# Substitutions in a nanobody designed against a RelE/ParE family toxin

## The starting design

The starting design is a 124-residue nanobody that sits against a largely helical surface of its target, a type II toxin-antitoxin system RelE/ParE family toxin from an unclassified Mesorhizobium. The target sequence may represent a single domain of the protein.

Target: MRLVWTTSAKQDLGEIVTYIWYDSPSAAKRIRERVEKTTRYLRSQPYMGRVGELPDTREAFVPPSYRIVYRISDGTVSILRVLHTSRQWPPGPDAPADESS

Starting design: EVQLVESGGGLVRAGGSLRLSCAASLRTFSSSNGWIGWFRQDPGKEREFVAAILLPDGGTSYPDSVKGRFTISKDNARNAVYLQMNNLKPEDTAVYYCAVELWEYNFLGSTEYWGQGTQVTVSS

Structure prediction before any mutation:
């Protein structure tokens, strides 16, 4: 299937890689590689993730602490978000969205 | 393709200082996405991370072993990075390598380039 990254998902990944980089450039490389590997699996096995909280979304775990929120439509896997597992998703009513493009 | 050339290594007594330089063949640091930094290696050991600086915004990272003693900086006009090493100890003796990692647009891949290394020797 075709794989597409949304602007929000690219921003999420960049923020995660940069955040980890300040602790360890090697650890940042490892998480980037795990995300890439997981998206490769989603392209060939798009239903491997669990059903997501939002309509028409699914979620794939990226060890140790991240998840990919994605959608399957018209032969395309769309990567919507990359989130730390402790981050609330979808955002709660009392937590304004941290998303600004 | 990136070429990295280190300089400034040498022999210094414990407690002394050295400044390493790395000249990079990047077009501009400010237009590159990634980081440049320093690793070191003793014979028979794995390379150890020493210092790194982000190319676009200049954020820095250090391991605890050098924090407070080593400072990385960049000069965008010269496409150069510097490592100021103060209060040197015999355990800082190693070959120091300049390295750059350029991230792909989607952050899913990267390209790494390494210099040839410069020897730093800290005597008692």
């Amino acid at each position: 299937m075709r794989l597409v990254w949304t602007t929000s998902a690219k921003q999420d990944l960049g923020e995660i890689v940069t955040y980890i980089w300040y602790d360890s450039p090697s650890a940042a490389k490892r998480i980037r590689e795990r995300v890439e590997k997981t998206t490769r699996y989603l392209r060939s096995q798009p239903y491997m993730g669990r059903v997501g909280e939002l309509p028409d979304t699914r979620e794939a775990f990226v060890p140790p602490s991240y998840r990919i929120v994605y959608r399957i439509s018209d032969g395309t896997v769309s990567i919507l978000r990359v989130l730390h597992t402790s981050r609330q998703w979808p955002p709660g009513p009392d937590a304004p969205a941290d998303e600004s493009s | 393709e990136v070429q990295l050339v280190e300089s400034g290594g040498g022999l210094v007594r414990a407690g002394g200082s050295l400044r390493l330089s790395c000249a990079a063949s990047l077009r501009t640091f400010s237009s590159s996405n990634g980081w440049i930094g320093w690793f070191r290696q003793d014979p028979g050991k794995e390379r150890e991370f020493v210092a790194a600086i982000l190319l676009p915004d200049g954020g820095t990272s250090y391991p605890d072993s050098v924090k407070g003693r080593f400072t990385i900086s960049k000069d965008n006009a010269r496409n150069a990075v510097y490592l100021q090493m103060n209060n040197l100890k015999p355990e800082d003796t190693a070959v120091y390598y300049c390295a750059v990692e350029l991230w792909e647009y989607n952050f899913l891949g990267s390209t790494e380039y390494w210099g040839q290394g410069t020897q730093v020797t800290v005597s008692s």

Residues are numbered sequentially along each chain, not by an antibody scheme. All structures, and every gain, loss or tie described here, are computational estimates rather than measurements.

Binder residues W35 (CDR1), F49 (framework), and A52, L54 and S61 (CDR2) gather around target W21, Y22 and P25, with S61 also hydrogen-bonding to the target backbone. CDR3 covers the adjoining surface: W103 lies on target V17 and W21, F107 on L13, G14 and V17, and L108 on W5, L13 and E36. Binder E101 and S110 make polar contacts with target R32, while binder E112 pairs with target K29.

## W35Y and Y105D

Versus the starting design, the W35Y/Y105D variant is predicted to be the stronger binder. In CDR1, tyrosine keeps the tryptophan's contacts with target W21 and P25, still offering a flat face to their rings. In CDR3, Y105 only grazes target K10, and D105 has no lasting contact. Elsewhere, the binder's G59 backbone gains a hydrogen bond to target Y22, and binder F107 leaves target V17. Neither substitution can be credited alone, and both are carried forward as the running best.

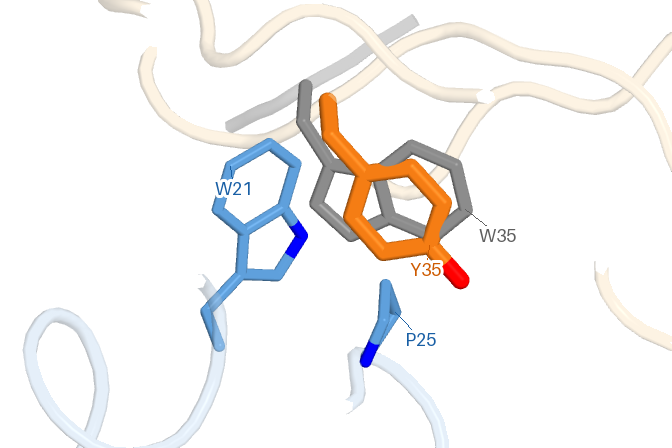
W35Y beside target W21 and P25, with the old side chain in gray, the new one in orange and target residues in blue. The close-ups each come from a single predicted structure, whose polar contacts are dashed; the discussion ignores those that don't recur across predictions.

## D57S

In the calculations, D57S appears to compromise binding. Neither side chain at this CDR2 position touches the target consistently, but the hydrogen bond from binder G59 to target Y22 disappears. The aspartate may help shape the loop, and it is retained.

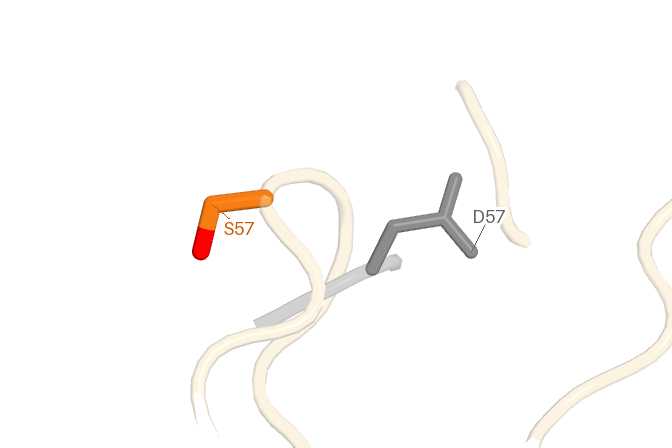
D57S, with no target residue near enough to be drawn.

## F107L

Predicted affinity following F107L turns out lower. The CDR3 phenylalanine covers target L13 and G14, whereas leucine reaches only L13. Glycine leaves an open patch on a helix, which a broad ring plausibly covers better than a branched side chain. F107 stays.

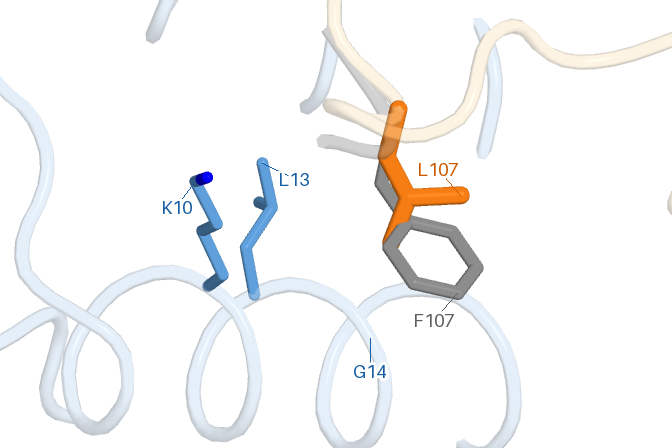
F107L with target K10, L13 and G14.

## A52V and L108I

Versus the running best, the A52V/L108I variant is expected to be a much weaker binder. Beforehand, A52 in CDR2 rests against target W21, and L108 in CDR3 against W5, L13, V35 and E36. The variant has no reliable placement on the target. Both substitutions introduce branching next to the backbone, which could crowd either site, but their effects cannot be separated. Neither is kept.

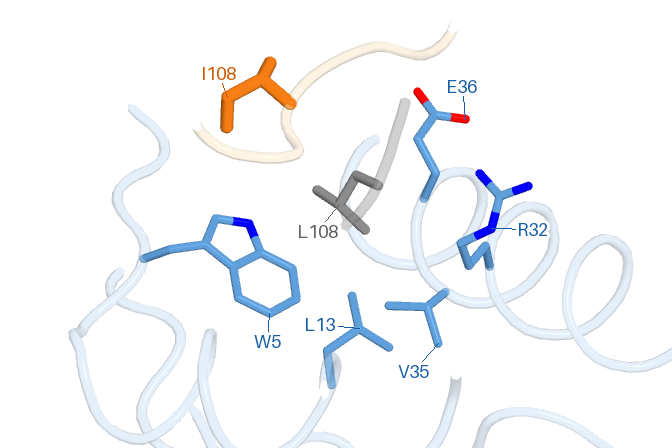
L108I laid onto the earlier design's pose, with target W5, L13, R32, V35 and E36.

## L54I

According to the modelling, L54I appears to compromise binding severely. The CDR2 leucine nestles against target W21 and Y22, while the isoleucine variant cannot be positioned with confidence. Because the two residues are isomers, the likely issue is shape: moving the branch toward the backbone may spoil the fit against these rings. L54 remains.

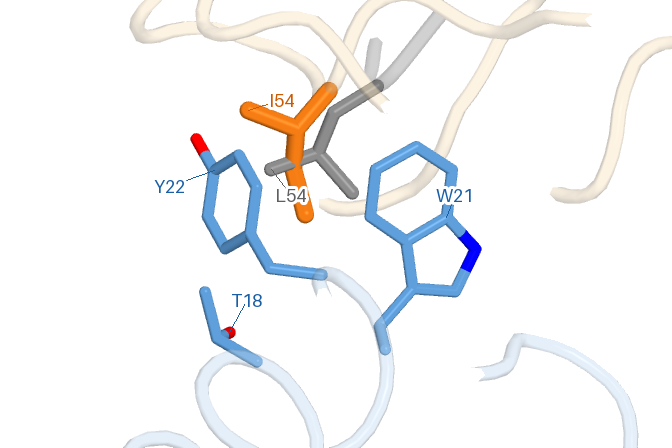
L54I with target T18, W21 and Y22.

## G58R and N106I

Computed affinity following G58R and N106I is far lower. G58 in CDR2 only brushes target Y22, N106 in CDR3 only brushes L13, and the variant yields no dependable complex. Such light contacts do not explain the loss. Glycine and asparagine both allow unusual backbone turns, so either loop might be distorted. The pair is discarded.

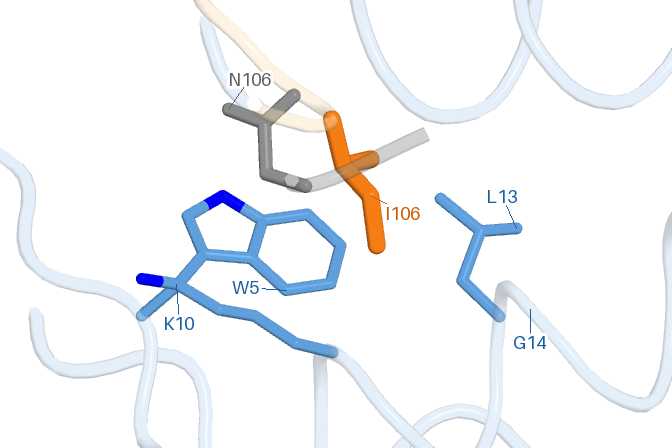
N106I with target W5, K10, L13 and G14.

## T60Y and W103Y

The T60Y/W103Y variant is predicted to bind less well than the running best. Position 60 in CDR2 stays at the fringe of target W21 and Y22 despite its larger side chain. In CDR3, Y103 keeps target V17 but trades W21 for R32. Binder D105 and N106 gain polar contacts with target K10, and F107 regains V17, while L108 loses V35 and E36. Losing the contact between the two tryptophans may outweigh the gains, although T60Y could also contribute. Both substitutions are dropped.

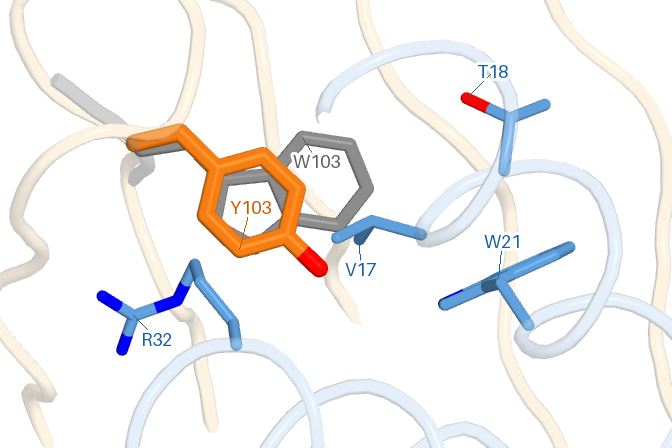
W103Y with target V17, T18, W21 and R32.

## G109P

G109P appears to weaken binding in the model. The CDR3 glycine makes only glancing contact with target R32, and the proline variant has no well-defined pose. Proline restricts the backbone and removes its amide hydrogen, either of which could disturb this stretch of loop. It is not adopted.

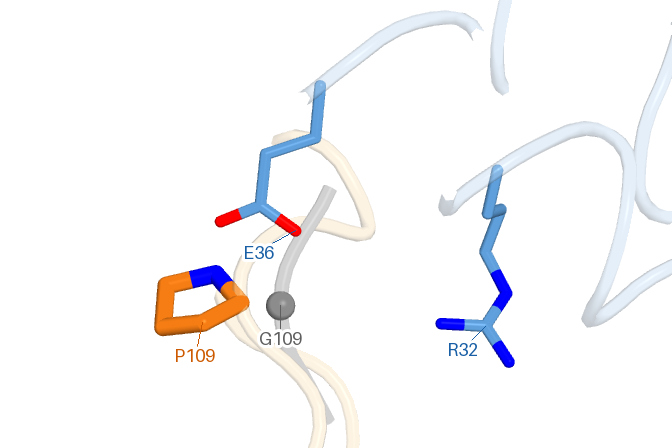
G109P with target R32 and E36.

## S32I and P56R

Predicted affinity following S32I and P56R turns out higher. Neither position, in CDR1 and CDR2 respectively, holds a steady target contact before or after. The changes lie elsewhere: binder S61 gains target P25, F107 regains V17, and L108 picks up K10 while leaving L13 and V35. The hydrogen bond from binder G59 to target Y22 is lost, so it is evidently dispensable. The benefit is presumably indirect and cannot be assigned to either substitution. Both enter the running best.

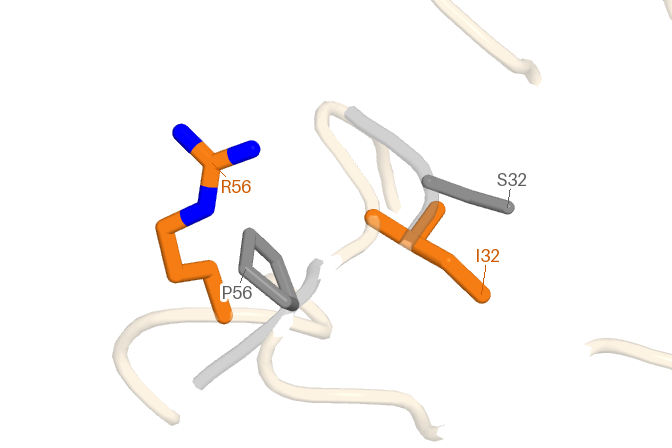
S32I and P56R, with no target residue close enough to be drawn.

## S110K

Versus the running best, the S110K variant is modelled as the weaker binder. The CDR3 serine hydrogen-bonds to target R32. Lysine instead lies along R32 and forms a salt bridge with target E33, but it brings a positive charge close to both K29 and R32. Repulsion and the lost hydrogen bond likely cost more than the new pairing returns. S110 is retained.

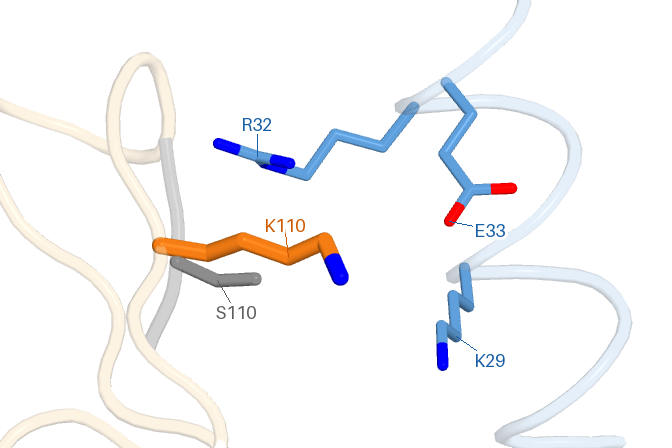
S110K with target K29, R32 and E33.

## Y35L

By the calculations, Y35L appears to impair binding greatly. The CDR1 tyrosine lies against target W21 and P25, whereas leucine leaves the complex without a trustworthy arrangement. Hydrophobicity alone seems insufficient where tyrosine and tryptophan both supply an aromatic face. Y35 stays.

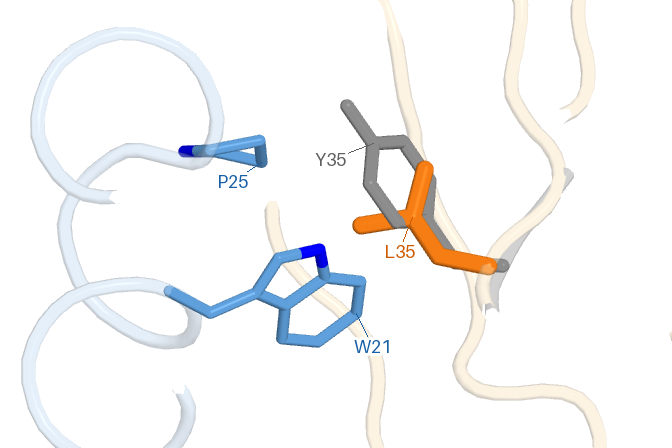
Y35L laid onto the earlier design's pose, with target W21 and P25.

## Y35W and D105S

Computed affinity following Y35W and D105S is essentially unchanged. The restored CDR1 tryptophan meets target W21 and P25 as tyrosine does, while S105 in CDR3 gives up the aspartate's faint contact with target K10. Binder L108 shifts from K10 toward L13 and E36 and gains a backbone hydrogen bond to R32. Either aromatic residue seems acceptable at position 35, though the two substitutions could offset each other. The running best stands.

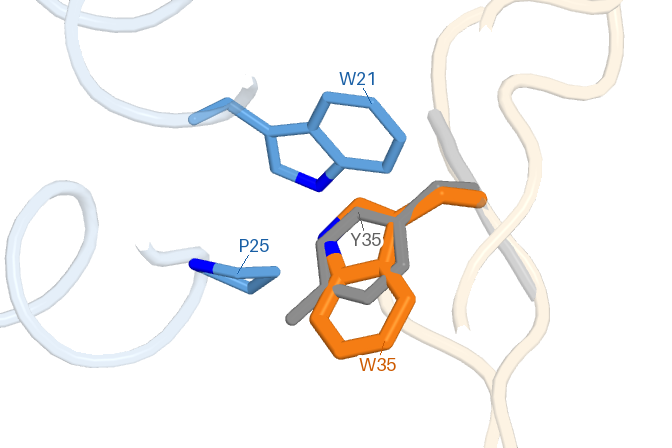
Y35W with target W21 and P25.

## Y35R

The Y35R variant is expected to be a far weaker binder than the running best. With arginine replacing the ring that meets target W21 and P25, no convincing pose emerges. A flexible, charged side chain is presumably a poor partner for this nonpolar patch, and tyrosine is kept.

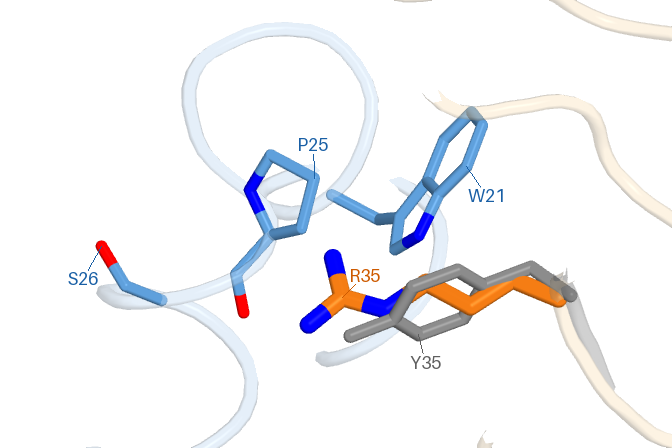
Y35R laid onto the earlier design's pose, with target W21, P25 and S26.

## I53L and L108M

Together, I53L and L108M appear to reduce modelled binding sharply. Position 53 in CDR2 skims target W21 with either side chain. In CDR3, methionine keeps target W5 but exchanges K10 for V35 and E36, and binder S61 loses target P25. The longer methionine may displace CDR3, or L53 may alter CDR2, but the contacts do not clearly account for so large a loss. Neither is carried forward.

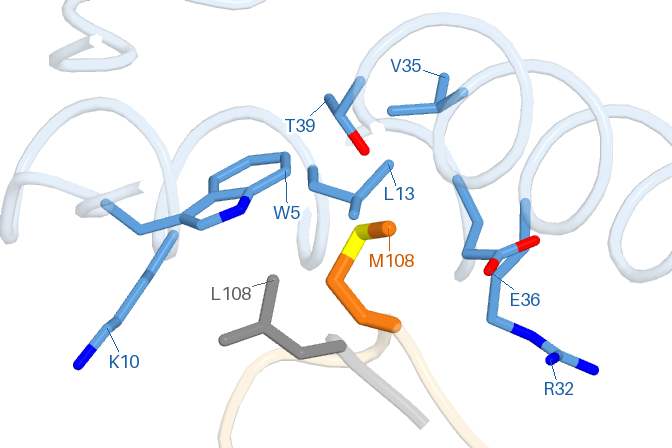
L108M with target W5, K10, L13, R32, V35, E36 and T39.

## L108T

Predicted affinity following L108T turns out higher. Threonine preserves the leucine's contacts with target W5 and K10, and the backbones of binder T108 and F107 both gain hydrogen bonds to target R32. The smaller side chain plausibly lets CDR3 settle where its main chain can engage the arginine. Since threonine also branches next to the backbone, such branching is not in itself excluded here. T108 joins the running best.

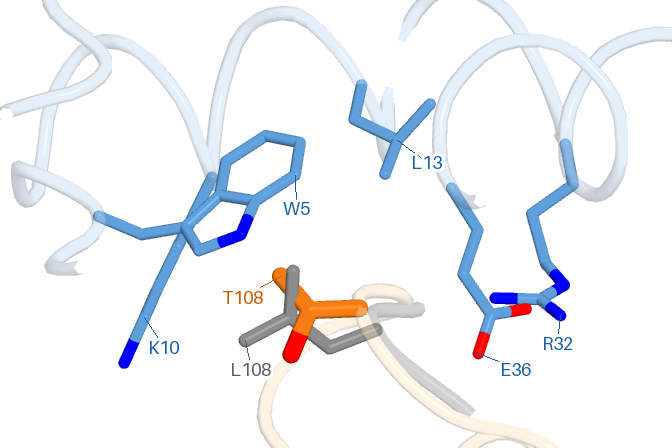
L108T with target W5, K10, L13, R32 and E36.

## A52L

Versus the running best, the A52L variant is predicted to be a much weaker binder. The CDR2 alanine sits against target W21, and leucine leaves no credible bound pose. There seems to be room for little more than a methyl group, a reading consistent with the earlier variant containing A52V. Alanine remains.

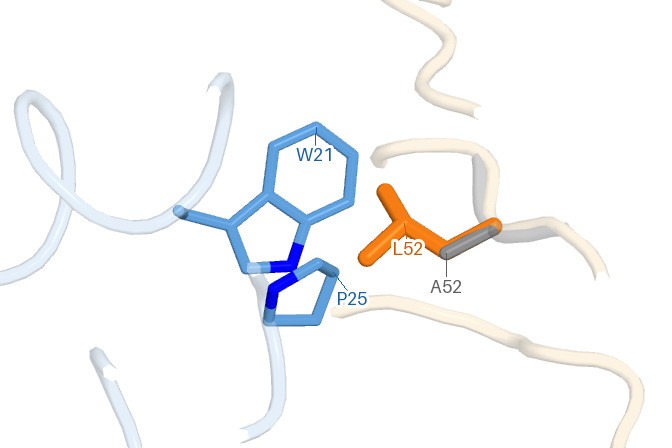
A52L laid onto the earlier design's pose, with target W21 and P25.

## T108Y

In the model, T108Y appears to compromise binding heavily. Tyrosine keeps target W5, reaches E36 and hydrogen-bonds to T39, while binder E101 regains its salt bridge with target R32. However, the contact with K10 is lost, as are the backbone hydrogen bonds from binder positions 107 and 108 to R32. The bulky ring may push CDR3 out of its close fit. T108 is retained.

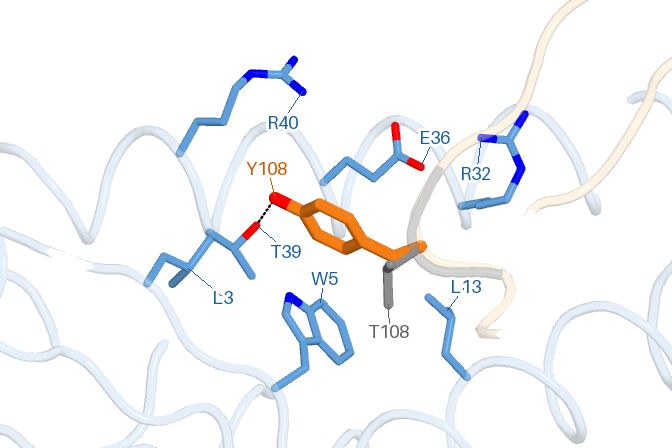
T108Y with target L3, W5, L13, R32, E36, T39 and R40.

## G109S

Computed affinity following G109S is higher. Like glycine, serine only skirts target R32, and it adds a light touch on E36. Nearby in CDR3, binder D105 gains a salt bridge with target K10. Serine may steady the loop without the severe constraint of proline, making the benefit largely indirect. It is carried into the running best.

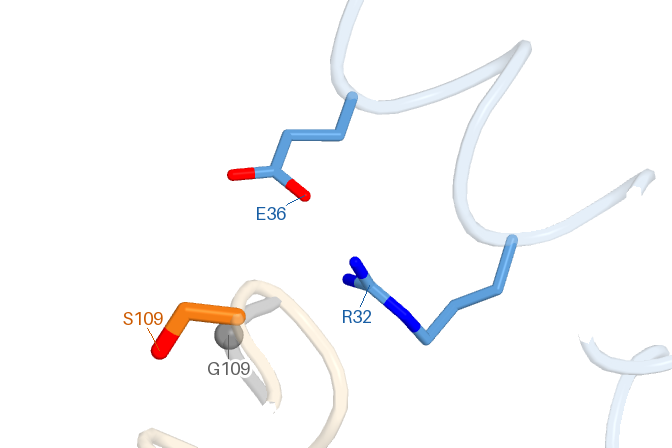
G109S with target R32 and E36.

## Y35R with T108 and S109 present

Versus the running best, this Y35R variant is modelled as a far weaker binder. The tyrosine's contacts with target W21 and P25 again give way to an unresolved pose. The revised CDR3 apparently cannot compensate for losing the aromatic residue in CDR1, so Y35 stays.

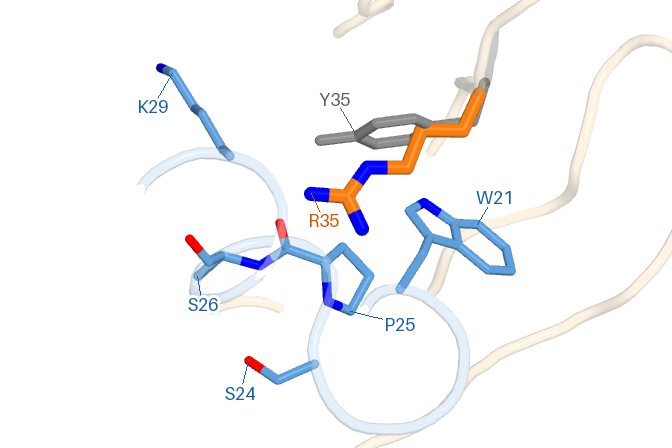
Y35R laid onto the earlier design's pose, with target W21, S24, P25, S26 and K29.

## The best design and what the target wants

The best design overall carries S32I, W35Y, P56R, Y105D, L108T and G109S. It is predicted to bind far better than the starting design, and its interface is modelled with confidence.

Final design: EVQLVESGGGLVRAGGSLRLSCAASLRTFSSINGYIGWFRQDPGKEREFVAAILLRDGGTSYPDSVKGRFTISKDNARNAVYLQMNNLKPEDTAVYYCAVELWEDNFTSSTEYWGQGTQVTVSS

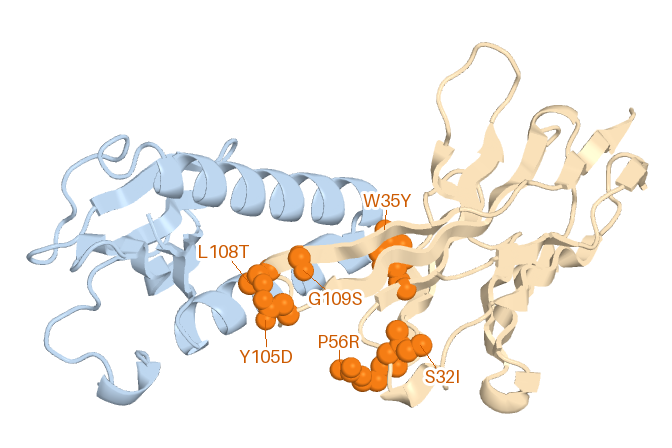
The whole final complex, with the target in pale blue, the binder in pale orange and side chains that differ from the start as orange spheres.

Around target W21, Y22 and P25, the predictions favor a closely fitted nonpolar surface: tyrosine or tryptophan at binder position 35, alanine at 52 and leucine at 54. Binder F49 and S61 complete this patch, though neither is varied. Along target L13, G14, V17 and W21, they favor broad rings, namely F107 and, on less direct evidence, W103.

Near target W5, K10 and R32, the predictions favor small polar residues at binder positions 108 to 110, with threonine followed by two serines leaving the CDR3 backbone able to hydrogen-bond to R32. Acidic binder residues D105 and E112 complement target K10 and K29, although their individual contributions are not isolated. Away from the contacts, D57 and the I32/R56 pair are also preferred.

The predictions disfavor leucine or arginine at binder position 35, added bulk at 52, isoleucine at 54, leucine at 107, a large ring at 108, proline at 109, and a positive charge at 110 beside target K29 and R32.